A small binder along the edge strand of a DUF427 domain protein

The target is a bacterial DUF427 domain-containing protein, and the binder is a single small domain of 79 residues. The structures and the rankings in this talk are both a prediction model's reading of the interface, and nothing here is measured at the bench.

Target sequence: MWKYTGRERPSFAEEPGPGQESVWDYPRPPEVVACDSLVEVQLGAAMLVSTRQSQRVLETASPPTYYLPPDAVDWSLLVKTADRSFCEWKGAATYWALAYDSKKVPVAWSYEGPSERFASIDGFLSCYPGRIACFVDGERVQPQPGEFYGGWVTSTIAGPVKGGPGTGHW

Starting binder sequence: NLKAKRIEIEEDGYKLTMDIYKSDDGLEYIGKGQFIMDDGKVYNFLIELDSENYKTDEEVIDFMLKIALEFLEEILKEQ

Predicted starting complex, target first:
């Protein structure tokens, strides 16, 4: 049973300003919500992705994770890595590195065969904002704290967000 | 509740290690591990299962192993 489900903000939640949304208002179980913001993922002068047809995964305490349609991705810039994962909700994840990176450090992931709740992100790409330059409506995205999290922190969300020390139970 | 469990399997061609435990919030079982192949290449993996779908420790461990071995099948196809 989740302690926080988005039905009531905890006392430590920041008050969202005009045009902001609170991560503490996001639901549990998570929801997937279509987004028409311009999302760009850049690699120097190259554009890995540019789309207005993203999906956001919203979950209590976390910044949104943006999932980008595969037909908007320049797959020639990516190669699969050795990393593997399976999430019972979202399915098996494939991890992607930049094709020129001999170390094959993952910068992105995609899920295959997710459960019905996440069917709209089947094959969609998400990126680690701390490892590759991601932009939402021209704003450079900051990474969610924590090594395992891939949430996209923008000025439009109010926290505090999960990922720092002492937040594992959020 | 599953107590933390470490699995170590060594076979011709690979070594598997995996820690299986419950997440801090108790909502997930986590399997975190790696395959080390004979050539020294390491394949890390993470498995996340919904704790509400499992009634016994054996169910969790068996399914974690099934998923890990499916990862191994993929690794061997690539070689």
């Amino acid at each position: 049973m989740w302690k926080y489900t988005g039905r009531e903000r905890p006392s430590f939640a920041e008050e969202p300003g005009p045009g902001q949304e609170s991560v503490w208002d996001y639901p549990r179980p998570p929801e997937v919500v279509a987004c028409d913001s311009l999302v760009e993922v850049q690699l120097g002068a190259a554009m890995l992705v540019s789309t207005r047809q993203s999906q956001r995964v919203l979950e209590t305490a976390s910044p949104p994770t943006y999932y980008l349609p595969p037909d908007a991705v320049d797959w020639s810039l990516l190669v699969k890595t050795a990393d593997r994962s399976f999430c019972e909700w979202k399915g098996a994840a494939t991890y992607w590195a930049l094709a020129y990176d001999s170390k094959k450090v993952p910068v992105a992931w995609s899920y295959e065969g997710p459960s019905e709740r996440f069917a709209s992100i089947d094959g969609f790409l998400s990126c680690y904002p701390g490892r590759i330059a991601c932009f939402v409506d021209g704003e450079r995205v900051q990474p969610q704290p924590g090594e395992f999290y891939g949430g996209w922190v923008t000025s439009t969300i109010a926290g505090p967000v999960k990922g720092g020390p002492g937040t594992g139970h959020w | 509740n599953l107590k933390a469990k470490r699995i170590e399997i060594e076979e011709d061609g690979y070594k598997l290690t995996m820690d299986i435990y419950k997440s801090d919030d108790g909502l997930e079982y986590i399997g975190k591990g790696q395959f080390i192949m004979d050539d020294g290449k390491v394949y890390n993996f993470l498995i996340e299962l919904d704790s509400e779908n499992y009634k016994t420790d054996e169910e969790v461990i068996d399914f974690m192993l099934k998923i890990a071995l499916e990862f191994l099948e993929e690794i061997l196809k690539e070689q």

Let's begin with how the starting design sits. Its fourth strand runs alongside the target strand that holds S85, F86 and C87. The binder's N44, L46 and E48 make backbone-to-backbone hydrogen bonds with the target's R84, F86 and E88, and the backbone of binder D50 also bonds to E88. Beside that strand, the binder's helix sets I67 against target F86 and F71 against R84 and S85, while its acidic E74 and E78 form salt bridges with R84. Loops cover the two ends. At one, binder L27 lies on the target's M1 and W2. At the other, binder N53 and Y54 hydrogen-bond to E88. Each mutant below changes one binder residue in the best design so far.

1. The first mutation is L to I at position 46, in the middle of the binder's fourth strand. L46 bonds through its backbone to target R84 and F86. The mutant ranks level with the starting design, which stays the best so far. I46 keeps both backbone bonds. The likely reason is that these bonds don't depend on the side chain, and one greasy residue replaces another of the same size.

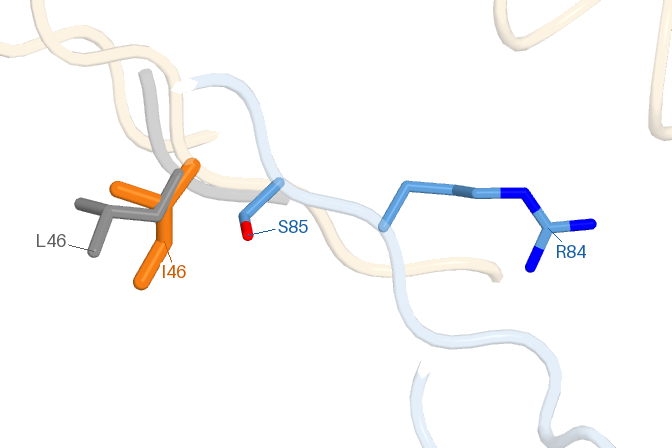
In this close-up of L46I, the old side chain is gray, the new one orange, and the target's R84 and S85 blue. Only one of the repeated predictions is pictured each time, with dashes for its possible hydrogen bonds; some don't hold up in repeat predictions, and the text doesn't count them.

2. Next comes D to N at position 24, in a binder loop near target G168. D24 only grazes that glycine. In the prediction the mutant is neither ahead nor behind, so the starting design is kept. N24 has no lasting contact with the target. The swap removes a negative charge at nearly constant size, and with so little contact to begin with, there is probably little to lose.

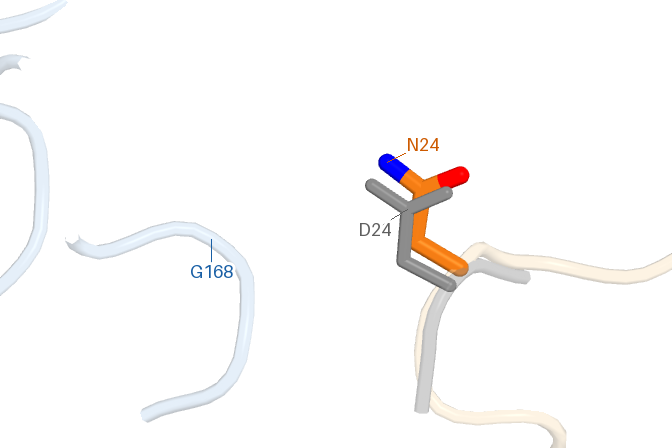
Close-up of D24N, with the target's G168 drawn.

3. Now E to M at position 48, on the fourth strand. E48 pairs through its backbone with target F86 and E88. The mutant ranks about the same, and the starting design carries on. M48 keeps the backbone pairing and adds a contact with target C87, while binder D50 no longer rests on target W89. A greasy side chain plausibly suits C87, but the lost contact may offset that gain.

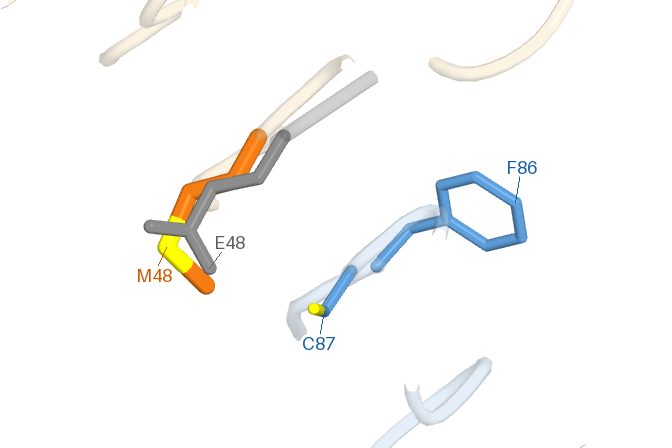
Close-up of E48M, with the target's F86 and C87 drawn.

4. Back to position 24, this time D to H. The original aspartate, as before, has only a glancing contact with target G168. The score puts this mutant level too, and the starting design remains the best so far. H24 makes no stable contact with the target. Like asparagine, the larger, aromatic histidine finds no partner here, which suggests that this loop position has little influence in this design.

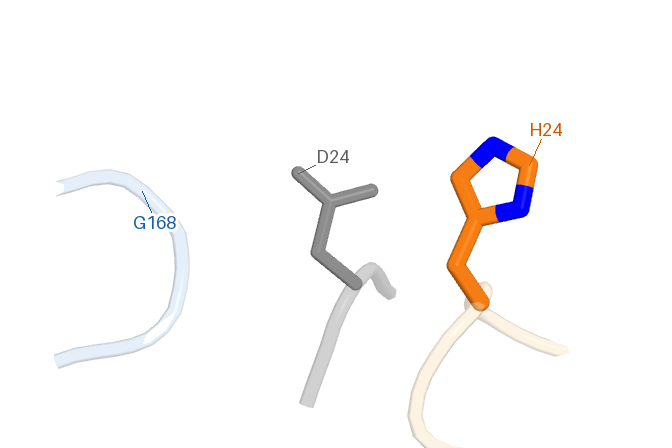
Close-up of D24H, with the target's G168 drawn.

5. The mutation is Y to R at position 54, in the loop after the fourth strand. Y54 lies against target E88 and hydrogen-bonds to it. The result is a tie, and the starting design is retained. That is curious, because R54 touches nothing on the target, although a positive charge might be expected to seek out E88. Binder N53 also loses its bond to E88, and D50 its contact with W89. Elsewhere, binder Y21 reaches F148, the backbone of D24 bonds to G168, and E28 forms a salt bridge with K162. The gains may balance the losses.

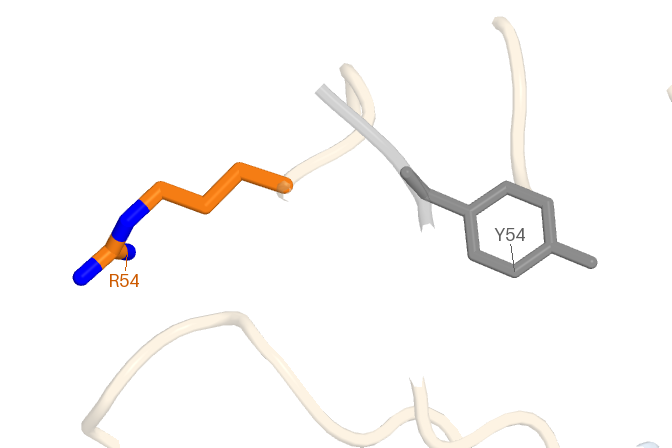
Close-up of Y54R, with the old binder laid onto the new pose and no target residue close enough to be drawn.

6. Here K becomes M at position 32, on the binder's third strand. K32 makes slight contact with target F148. The mutant ranks neither better nor worse, and the starting design goes forward. M32 has no lasting contact of its own. Methionine is uncharged and greasy, so it might have been expected to suit a phenylalanine, but the model shows no such pairing, and little was at stake in the original contact.

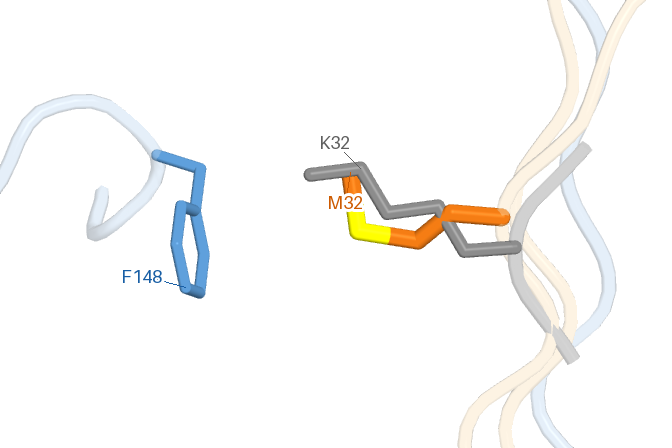
Close-up of K32M, with the target's F148 drawn.

7. We move to the helix, with F to V at position 71. F71 covers target R84 and S85. This mutant ranks worse, so the starting design is kept. V71 still meets R84 but no longer S85. Binder L27 also loses its contact with M1, and E74 its salt bridge with R84. Valine is much smaller than phenylalanine and has no aromatic ring, so it probably fills this part of the interface less well.

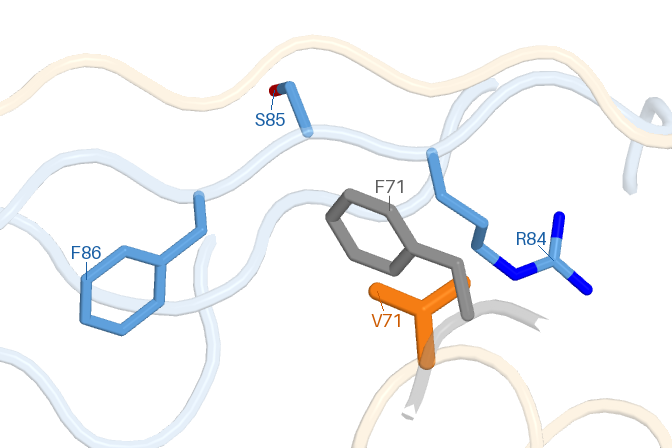
Close-up of F71V, with the target's R84, S85 and F86 drawn.

8. Position 48 returns, now E to D. In this design E48 is held by its backbone bonds to target F86 and E88. The mutant comes out even in the prediction, leaving the starting design in place. D48 preserves both bonds, though binder D50 again loses its contact with W89. The charge is unchanged and the side chain only a little shorter, so a small effect is reasonable.

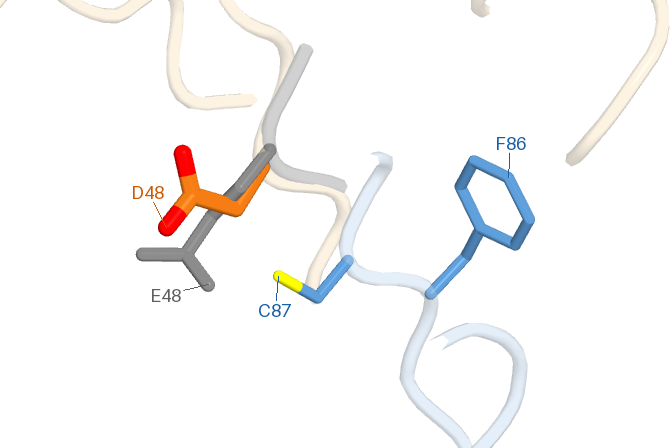
Close-up of E48D, with the target's F86 and C87 drawn.

9. One residue back along the strand, I becomes V at position 47. I47 makes only light contact with target F86. There is no real difference in rank, and the starting design is still the best so far. V47 rests more firmly on F86. Both side chains are greasy and branched, and valine is only slightly smaller, so it is likely that either one serves.

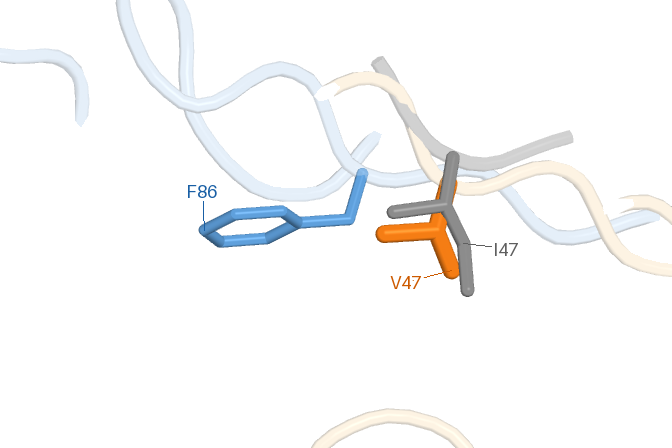
Close-up of I47V, with the target's F86 drawn.

10. The next mutation is L to M at position 27, in the loop over the target's first residues. L27 lies on M1 and W2. This mutant is superior by the score and becomes the best design so far. M27 touches the same two residues, so the contact list doesn't explain the gain. One possibility is that methionine's longer, more flexible side chain settles better against the broad ring of W2.

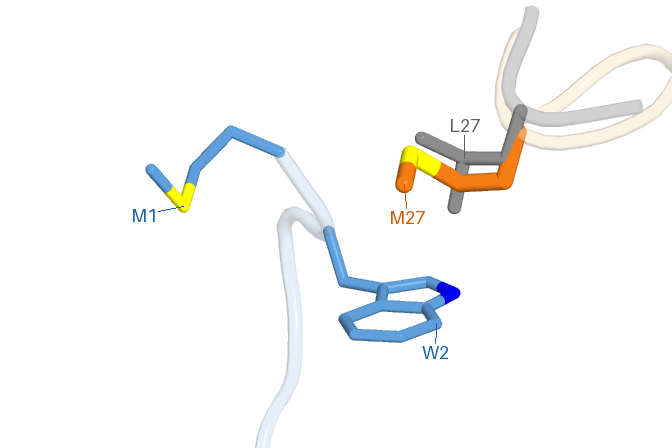
Close-up of L27M, with the target's M1 and W2 drawn.

11. With M27 in place, E changes to R at position 52, in the loop after the fourth strand. E52 has no lasting contact with the target. The mutant ranks on a par with the best design so far, which is not replaced. R52 just reaches target W89. Reversing the charge and lengthening the side chain brings only that faint touch, which is probably too little to matter.

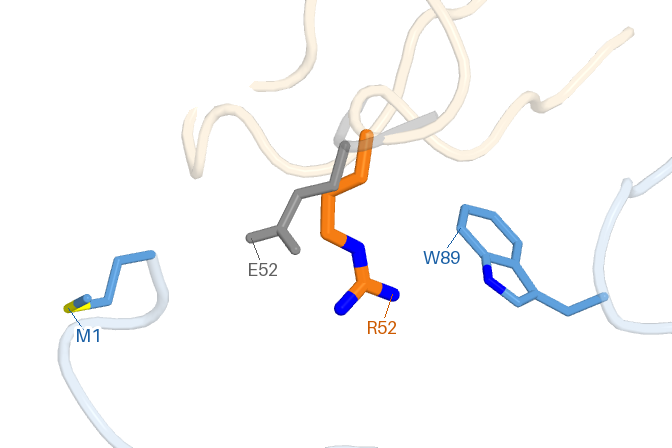
Close-up of E52R, with the target's M1 and W89 drawn.

12. The same position is tried again, E to N at 52, still with M27. The glutamate makes no lasting contact here. This mutant comes out ahead in the prediction and is now the best design so far, carrying both M27 and N52. N52 itself touches nothing on the target. The changes lie elsewhere: the backbone of binder L46 now bonds to S85 instead of pairing with R84, E74 rests on R84, and E78 gives up its salt bridge with R84 and lies against A82. Losing the negative charge can't be the whole reason, since arginine loses it too. Any benefit seems to be indirect, and the contacts don't settle its cause.

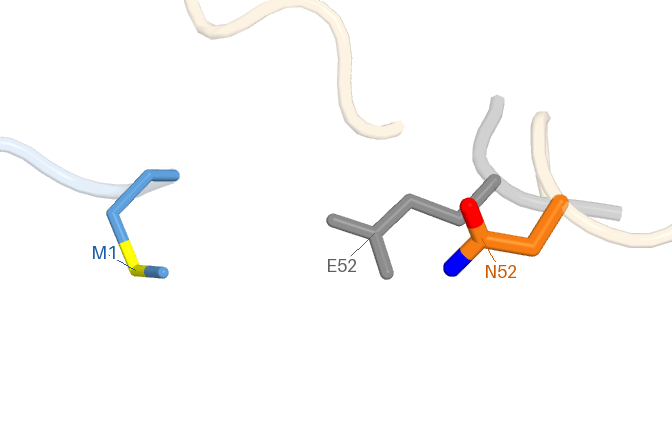
Close-up of E52N, with the target's M1 drawn.

13. On this new background, Y becomes F at position 21, on the binder's second strand. Y21 has no lasting contact with the target. The mutant is inferior by the score, and the design with M27 and N52 stays. F21 has no target contact either, but L46 goes back to pairing with R84 and loses its bond to S85, while E74 and E78 lose their contacts with R84 and A82. The mutation removes only a hydroxyl group, so that polar group may help the binder hold its shape.

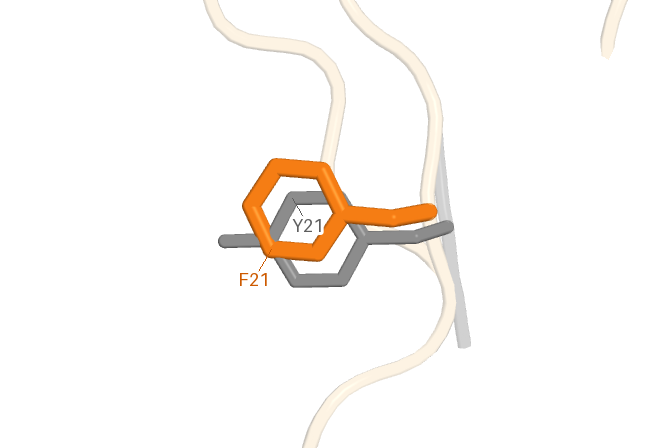
Close-up of Y21F, with no target residue close enough to be drawn.

14. E to M at position 48 is now repeated in the design with M27 and N52. Here E48 already touches target C87 as well as making its backbone bonds to F86 and E88. This time the mutant ranks worse, and the best design so far is unchanged. M48 keeps all of those contacts. What changes is around it: N44, F45 and L46 regain contacts with R84, L46 loses its bond to S85, and binder D25 loses both its hydrogen bond to W2 and its contact with that ring. Methionine gives up the negative charge without gaining a new partner, which may be why it no longer breaks even.

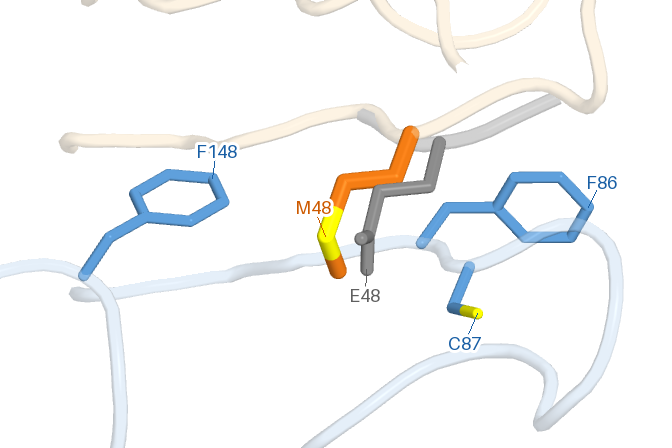
Close-up of E48M in the later design, with the target's F86, C87 and F148 drawn.

15. The mutation is E to D at position 28, on the third strand. E28 lies against target W89. The mutant falls behind in the prediction, so M27 and N52 remain without this change. D28 has no lasting contact with the target. Binder K32 also comes away from F148, and D25 from W2, while N44, F45 and L46 regain contacts with R84. Aspartate has the same charge but a shorter side chain, so it probably can't reach the tryptophan.

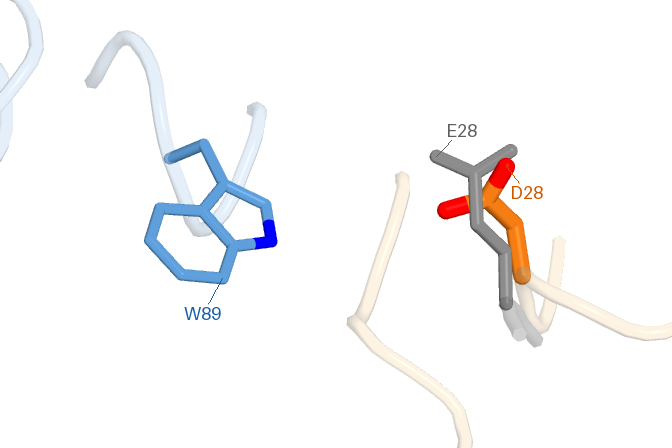
Close-up of E28D, with the target's W89 drawn.

The best design overall is therefore the start with two mutations, L27M and E52N. It ranks far better than the starting design, and its predicted interface is a confident one.

Final binder sequence: NLKAKRIEIEEDGYKLTMDIYKSDDGMEYIGKGQFIMDDGKVYNFLIELDSNNYKTDEEVIDFMLKIALEFLEEILKEQ

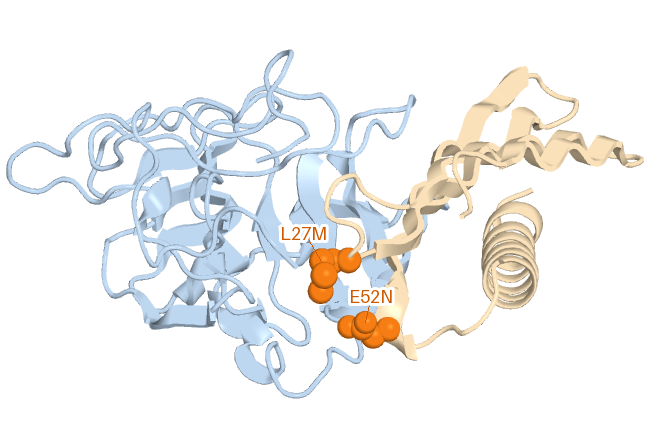
The whole final complex, with the target pale blue, the binder pale orange, and the side chains that differ from the start shown as orange spheres.

So what does this target want from a binder? The predictions favor a strand laid along S85 to C87, held by backbone bonds from positions 46, 48 and 50. Side chains on that strand have some freedom: isoleucine does as well as leucine at 46, and valine as well as isoleucine at 47. Position 48 depends on its surroundings, since methionine is neutral in the start but worse in the later design, so glutamate is the safer choice there.

Over M1 and W2, position 27 calls for a greasy side chain, with methionine favored over leucine. Position 28 needs glutamate's length to reach W89, and aspartate is best avoided. On the helix, position 71 needs a large aromatic side chain, because valine is too small. Acidic residues at 74 and 78 suit the positive charges of R84 and K104, though no mutant tests them directly.

Residues that don't touch the target can matter too. Tyrosine is favored over phenylalanine at 21, and asparagine over glutamate at 52, where arginine brings no gain; the reasons remain uncertain. Positions 24, 32 and 54 tolerate the changes tried, but only in the starting design, so that freedom may not carry over to the final one.